# Designing a nanobody against a DUF1416 protein

The target was a DUF1416 domain-containing protein from an Actinomycetes bacterium.

Target sequence: MCGANPERTQTGDYAITGTVAVDGVRRPGAYVRLLDKDGEFVAESPTSREGSFAFFAAPGDWTVRLILPTGSIDRRTVLTEKGGASVEFAV

Starting nanobody: QVQLQESGGGLVQPGGSLRLSCAASGLIRDFDYMSWYRQAPGKERELVATTMFSSGWPQYADSVKGRFTISRDNAKNTVSLQMNSLKPEDTAVYYCNLLNIIGGRPYFYWGQGTQVTVSS

Predicted structure:
Amino acid sequence: MCGANPERTQTGDYAITGTVAVDGVRRPGAYVRLLDKDGEFVAESPTSREGSFAFFAAPGDWTVRLILPTGSIDRRTVLTEKGGASVEFAV
Amino acid sequence: QVQLQESGGGLVQPGGSLRLSCAASGLIRDFDYMSWYRQAPGKERELVATTMFSSGWPQYADSVKGRFTISRDNAKNTVSLQMNSLKPEDTAVYYCNLLNIIGGRPYFYWGQGTQVTVSS
């Protein structure tokens, strides 16, 4: 079926995505949390086998929190009407 | 290139069930997330269910929790949505979606959609 292909090169939907690496190695099974602009918990996800995560959220100000045995690390991000926000943890 | 084709939609009475399937031309275990979205007339497309390819961490919209189940079948290269206890508000075009995250950036692959109508 020519011409009726799924879109594969554009971030058309609202998502906050990213990766987790520890000492240069992608970390599967790490937990990340999504917090709203007021710091309230919204969602939680483990990272994939490749150390990746996604949160499907409305545009706005967000915080992604990586949870490690040694503590947590926060990254703030803004998801706009254009979609797509990328957050990386390299610890 | 990944191509997605949904099937299993149709007309069903309230309280009924349908199982949607999505045939992928690529190997679905190469993607980070598998999802179903839906879009009712005059409304924005919404996420219905998503799961991580590697771990099977399913998450659902509040409106469908307990009624819908997302699953994958790697041998058949399909992703499915079992929809039980259907309600008129579930009427929509349902889209299969695969997400790959490369360098932290999302790349979405969409099917063409299948119509689900819940009406007496």

All structures and binding changes here were predicted by computer, not measured.

## P106R

The binder's Pro106 (numbering is sequential along each chain) sat in CDR3, against target Thr11 and Thr17. Predicted binding with P106R worsened sharply, and the starting design remained the incumbent. No reliable pose emerged; in this setting, the loop may have depended on proline's rigidity.

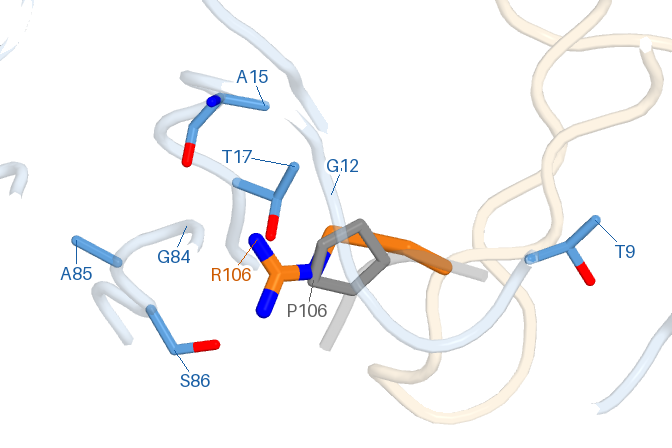
P106R near target Thr17, Gly84 and Ser86, with the old side chain gray, the new one orange and target residues blue. These views use one predicted model apiece and draw its polar contacts as dashes; the text goes by what most predictions agree on, which may be fewer bonds.

## Y33K/L99F/I101V/Y109Q

In CDR1, Tyr33 lay against target Phe53 and Ala54 and hydrogen-bonded to the latter's backbone. CDR3's Leu99 touched target Phe56, Ile101 met target Thr17, Ser52 and Phe53, and Tyr109 met target Arg8. The modelled variant looked like a far worse binder than the incumbent. It could not be placed confidently, and no single change could be blamed.

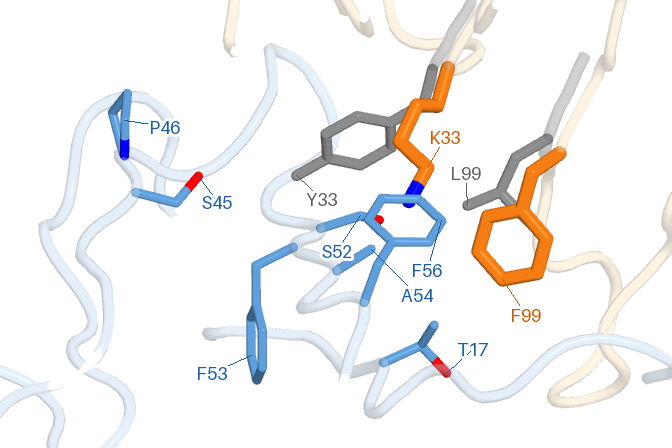
Y33K/L99F laid onto the earlier pose, near target Phe53, Ala54 and Phe56.

## Y33N

This change replaced only the binder's Tyr33, over target Phe53 and Ala54. Predicted binding went steeply downward, with no dependable pose. Asparagine can hydrogen-bond, but probably lacked the ring's reach and packing surface.

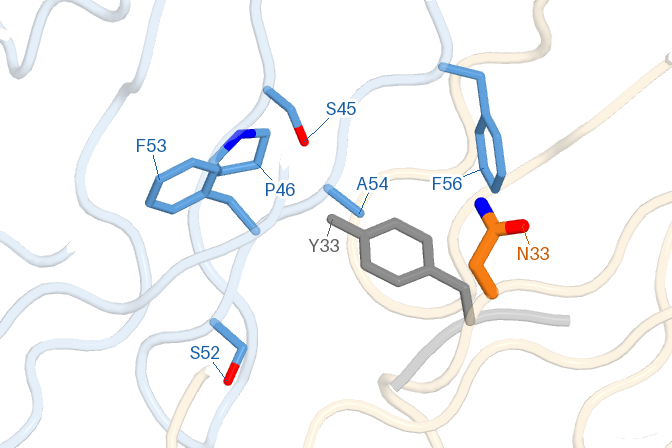
Y33N beside target Phe53 and Ala54.

## Y109F

CDR3's Tyr109, which rested on target Arg8, lost its hydroxyl. Computed affinity came out about flat, and the change was not kept. Phenylalanine touched target Ala4 instead, while binder Tyr33 and Tyr37 picked up target Phe56 and Asp13, respectively. The hydroxyl seemed dispensable.

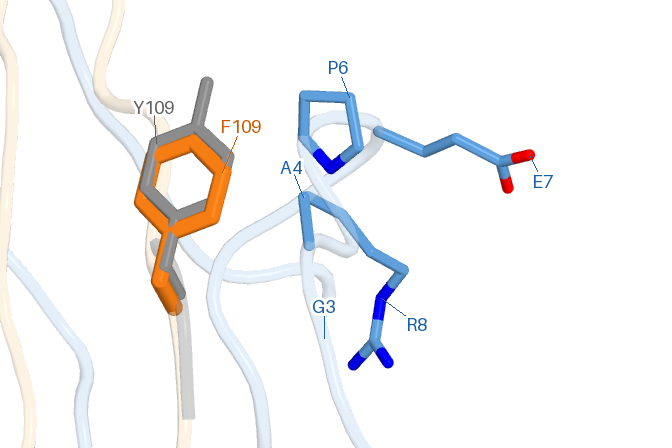
Y109F near target Ala4 and Arg8.

## T50V/S54G/G104K/P106K

In CDR2, Thr50 touched target Phe56 and Ser54 grazed target Ser48 and Arg49. In CDR3, Gly104's backbone hydrogen-bonded to target Thr17 and Ser86, and Pro106 met target Thr11 and Thr17. In the prediction, the changes appeared to compromise binding and were dropped. The pose was uncertain, leaving the cause open.

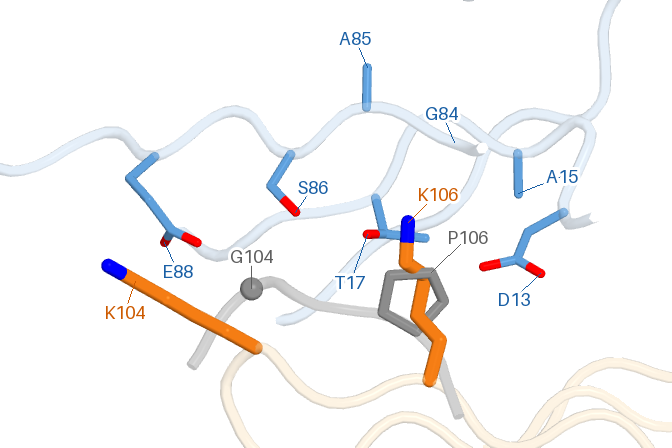
G104K/P106K near target Thr17, Ser86 and Glu88.

## Y33L

Leucine replaced binder Tyr33, the partner of target Phe53 and Ala54. The Y33L form was predicted to perform worse than the incumbent. It had no clear pose but suffered less than Y33N, suggesting that hydrophobic bulk did part of tyrosine's job.

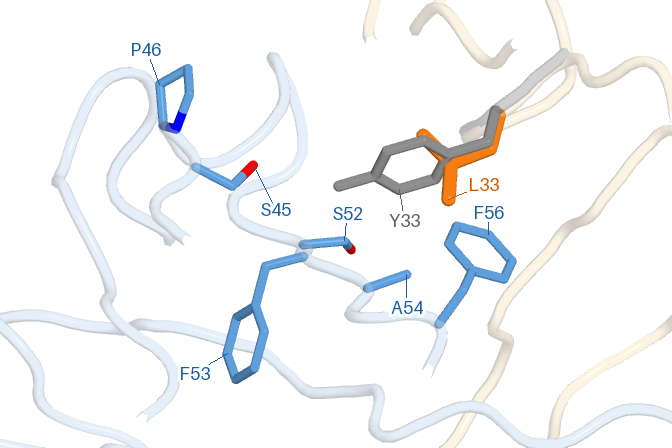
Y33L laid onto the earlier pose, beside target Phe53 and Ala54.

## F31V

CDR1's Phe31 had no lasting contact with the target. Predicted binding with F31V improved, making this the incumbent. Valine made no steady contact either, but the pose shifted: binder Tyr33 gained target Phe56, Asp32 lost its hydrogen bond to target Ser48, and Ile101 left target Phe53. The benefit was probably indirect, perhaps through how CDR1 settled.

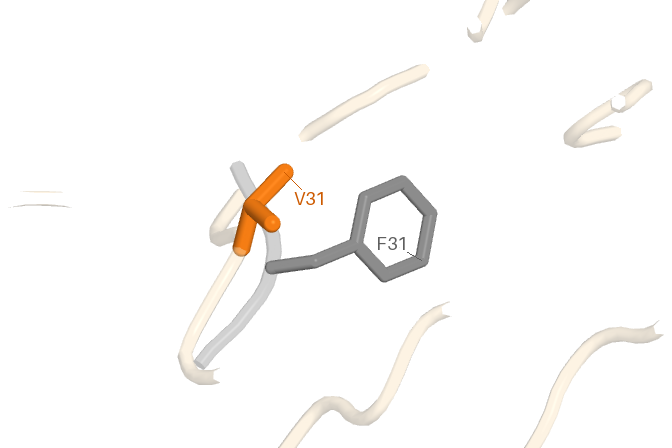
F31V, with no target residue close enough to draw.

## R29D/D30G/P106R/F108W

CDR1's Arg29 and Asp30 had no steady target partners. In CDR3, Pro106 now rested on target Thr17, and Phe108 on target Asp13. The modelled variant looked like a better binder than the incumbent and replaced it.

The pose shifted again. Binder Arg106 hydrogen-bonded to target Thr17, Ser86 and the Ala85 backbone, and lay against Thr17 and Gly84. The larger Trp108 covered target Gly12, Asp13, Ala15 and Phe56, hydrogen-bonding to Asp13. Target Arg49 gained a backbone hydrogen bond from binder Asp29, a light touch from Gly30 and a salt bridge with Asp32, which also regained target Ser48. Binder Gly104 lost its hydrogen bonds, and Met52 left target Thr47.

Removing a positive charge near target Arg49 may have helped, but no change was isolated. P106R had fared badly alone in the starting design, so its effect may have depended on its surroundings.

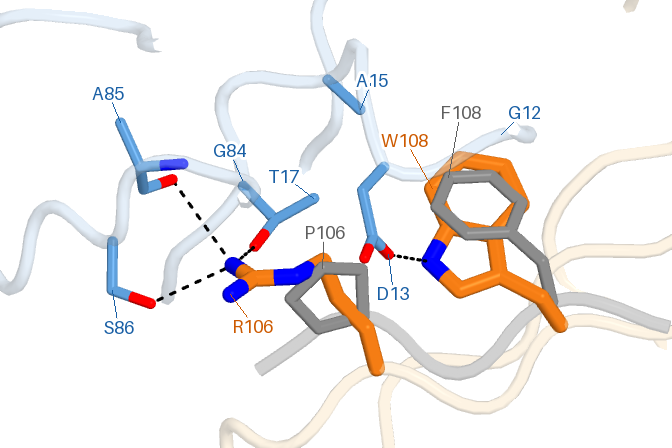
P106R/F108W near target Asp13, Ala15, Thr17 and Ser86.

## W57F

CDR2's Trp57 spanned target Tyr31, Glu44, Ser45 and Pro46, hydrogen-bonding to the Glu44 backbone. Predicted binding moved in neither direction, so tryptophan stayed. Phenylalanine retained only target Ser45 and Pro46, suggesting that an aromatic ring there was enough.

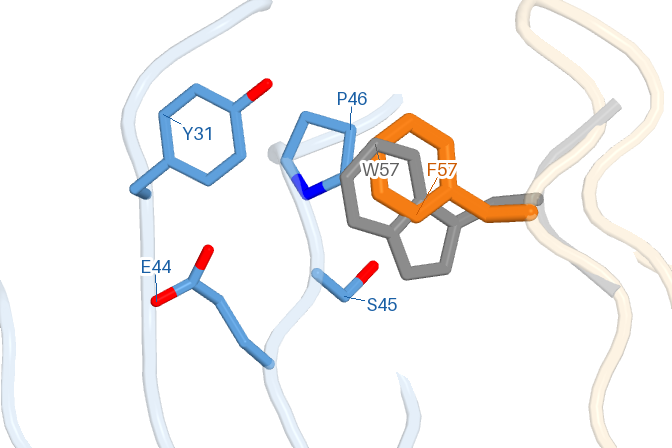
W57F near target Tyr31, Glu44, Ser45 and Pro46.

## S55V

CDR2's Ser55 only brushed target Pro46. Computed affinity went up, and S55V joined the incumbent. Valine touched that proline just as lightly, so the contacts did not explain the gain.

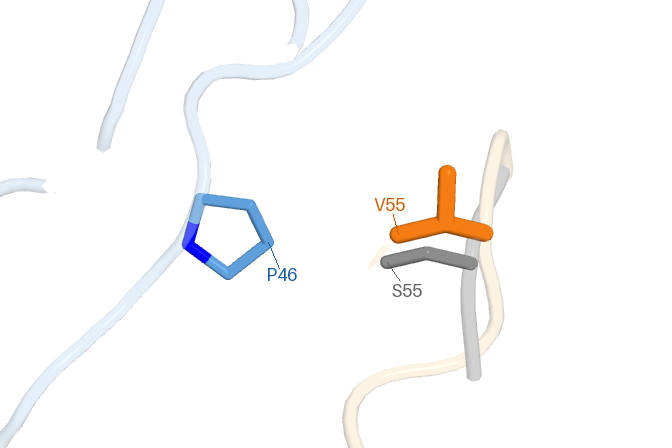
S55V beside target Pro46.

## M52S/S54Q/W57F/R106P

In CDR2, Met52 lay along target Pro46, Thr47 and Ser48, Ser54 hydrogen-bonded to target Ser48, and Trp57 covered the patch around target Ser45. CDR3's Arg106 bonded to target Thr17, Ala85 and Ser86. In the prediction, these changes appeared to compromise binding severely, and no trustworthy pose remained. Since W57F alone had been neutral, suspicion fell on the other changes or the combination.

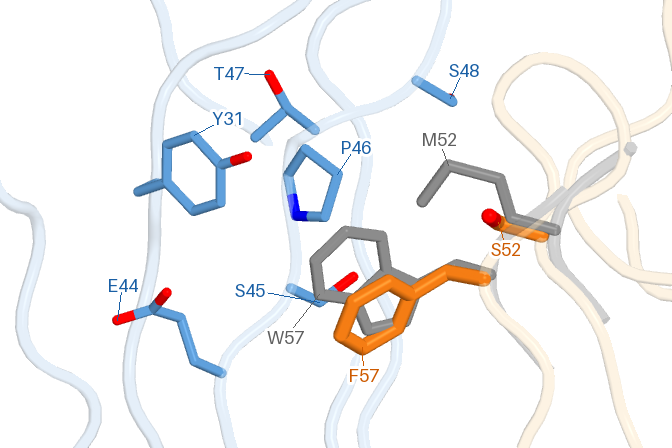
M52S/W57F near target Tyr31, Pro46, Thr47 and Ser48.

## P58T

CDR2's Pro58 made no consistent target contact. The P58T form was predicted to perform worse than the incumbent. Threonine made none either, although binder Trp57 gained target Phe55, and binder Gln59 met target Phe56 and hydrogen-bonded to its backbone. Proline's hold on the loop's shape may have mattered more than these additions.

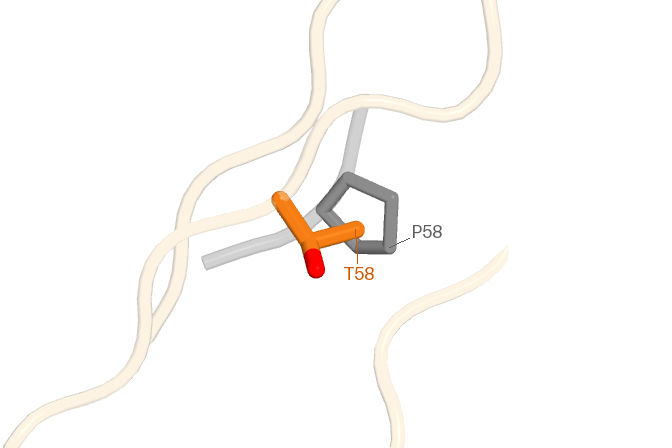
P58T, with no target residue near enough to show.

## W108K

CDR3's Trp108 lay against target Asp13, Ala15 and Phe56. Predicted binding with W108K worsened greatly. Lysine only skimmed target Thr11, Gly12 and Asp13, and the pose moved, breaking the links from binder Asp29 and Asp32 to target Arg49 and from binder Ser54 to target Ser48. A positive charge near an aspartate was apparently no substitute for a broad ring.

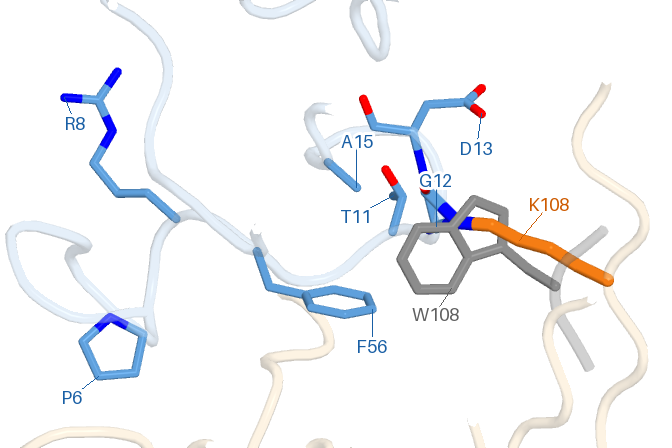
W108K near target Asp13, Ala15 and Phe56.

## F53L

The binder's own Phe53, in CDR2, had no stable target contact. The modelled F53L variant looked like a worse binder than the incumbent. Leucine also lacked a partner, and neighbouring Ser54 lost its hydrogen bond to target Ser48. The ring may have helped position the loop.

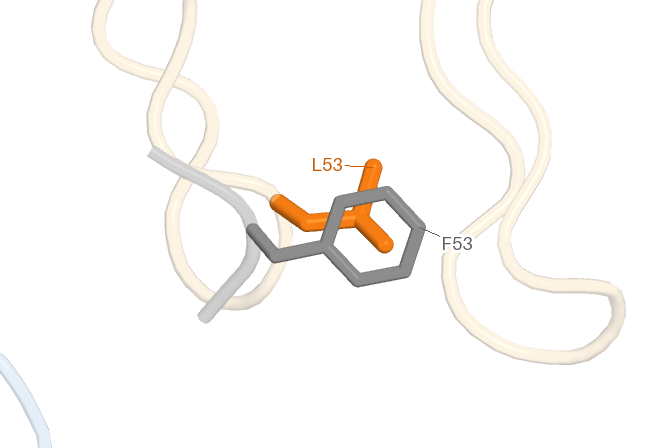
F53L in the binder, with no target residue close enough to draw.

## G56D

CDR2's Gly56 did not steadily touch the target. With aspartate there, predicted binding headed downward. The new side chain found no lasting partner, and although binder Val55 settled onto target Pro46, binder Asp32 and Ser54 lost their hydrogen bonds to target Ser48. The turn may have needed glycine's flexibility.

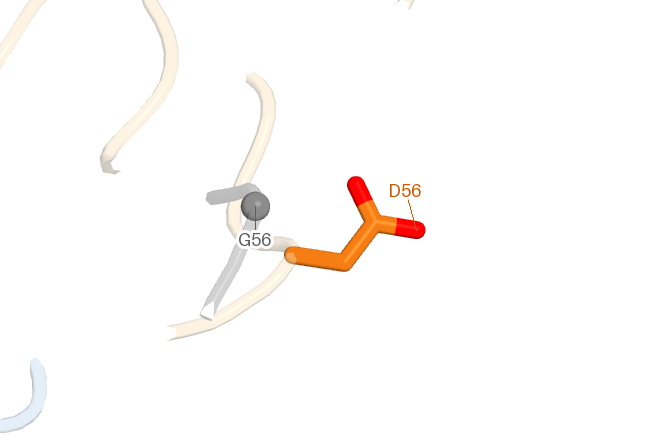
G56D, with no target residue within drawing range.

## S35Y/L99H/I101G/G104P

CDR1's Ser35 grazed target Phe56, against which CDR3's Leu99 packed. Binder Ile101 met target Thr17 and Ser52, and Gly104 brushed target Thr19, Arg26, Ser86 and Glu88. Computed affinity fell sharply, with no convincing pose. Lost hydrophobic packing, crowding or a stiffened loop could each have contributed.

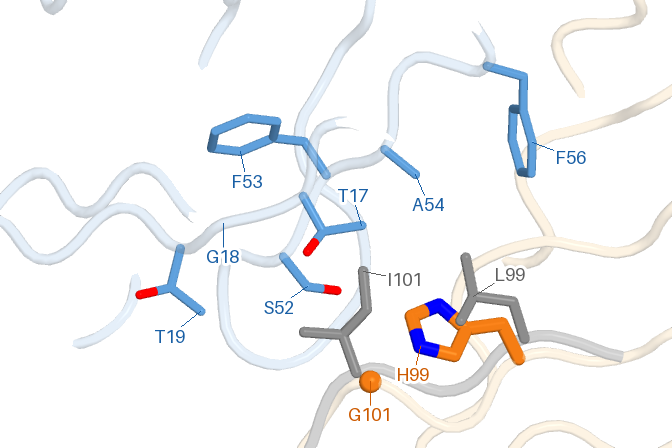
L99H/I101G laid onto the earlier pose, near target Thr17, Ser52 and Phe56.

## Y33E/V55I/G104A/Y109F

Binder Tyr33 covered target Phe53, Ala54 and Phe56, and Tyr109 touched target Ala4. Binder Val55 brushed target Pro46, and Gly104 skimmed the area around target Ser86. In the prediction, the changes appeared to compromise binding badly, leaving no reliable pose. Earlier losses at position 33 made Y33E the likeliest cause, though it was not tested alone.

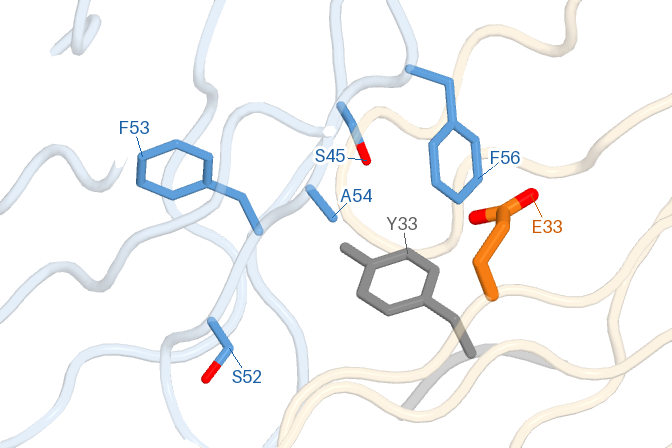
Y33E near target Phe53, Ala54 and Phe56.

## What this target wants

The best design carried R29D/D30G/F31V/S55V/P106R/F108W. It was predicted to bind far better than the start, with moderate confidence in its modelled interface.

Final sequence: QVQLQESGGGLVQPGGSLRLSCAASGLIDGVDYMSWYRQAPGKERELVATTMFSVGWPQYADSVKGRFTISRDNAKNTVSLQMNSLKPEDTAVYYCNLLNIIGGRRYWYWGQGTQVTVSS

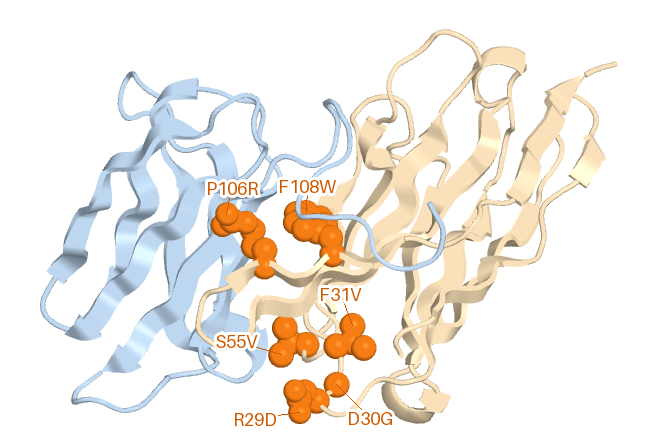
The final complex, with the target pale blue, the binder pale orange and side chains that differ from the start as orange spheres.

The predictions favored aromatic and hydrophobic packing around target Phe56, supplied by binder Tyr33, Leu47, Thr50, Leu99 and Trp108. The clearest preferences were tyrosine at 33 and a large ring at 108. At binder positions 57 and 109, phenylalanine served about as well as the original rings.

The favored design also set Asp29, Gly30 and Asp32 against target Arg49, Ser54 against target Ser48, and Arg106 against target Thr17 and Ser86, with hydrophobic Met52 and Ile101 lying on the target's strands. Their separate contributions remained unresolved, and arginine at 106 was favored only alongside other changes.

The predictions argued against replacing binder Tyr33, putting lysine at 108, or disturbing CDR2's Phe53, Gly56 and Pro58. Like the beneficial valines at 31 and 55, those CDR2 residues mattered despite making little or no contact with the target.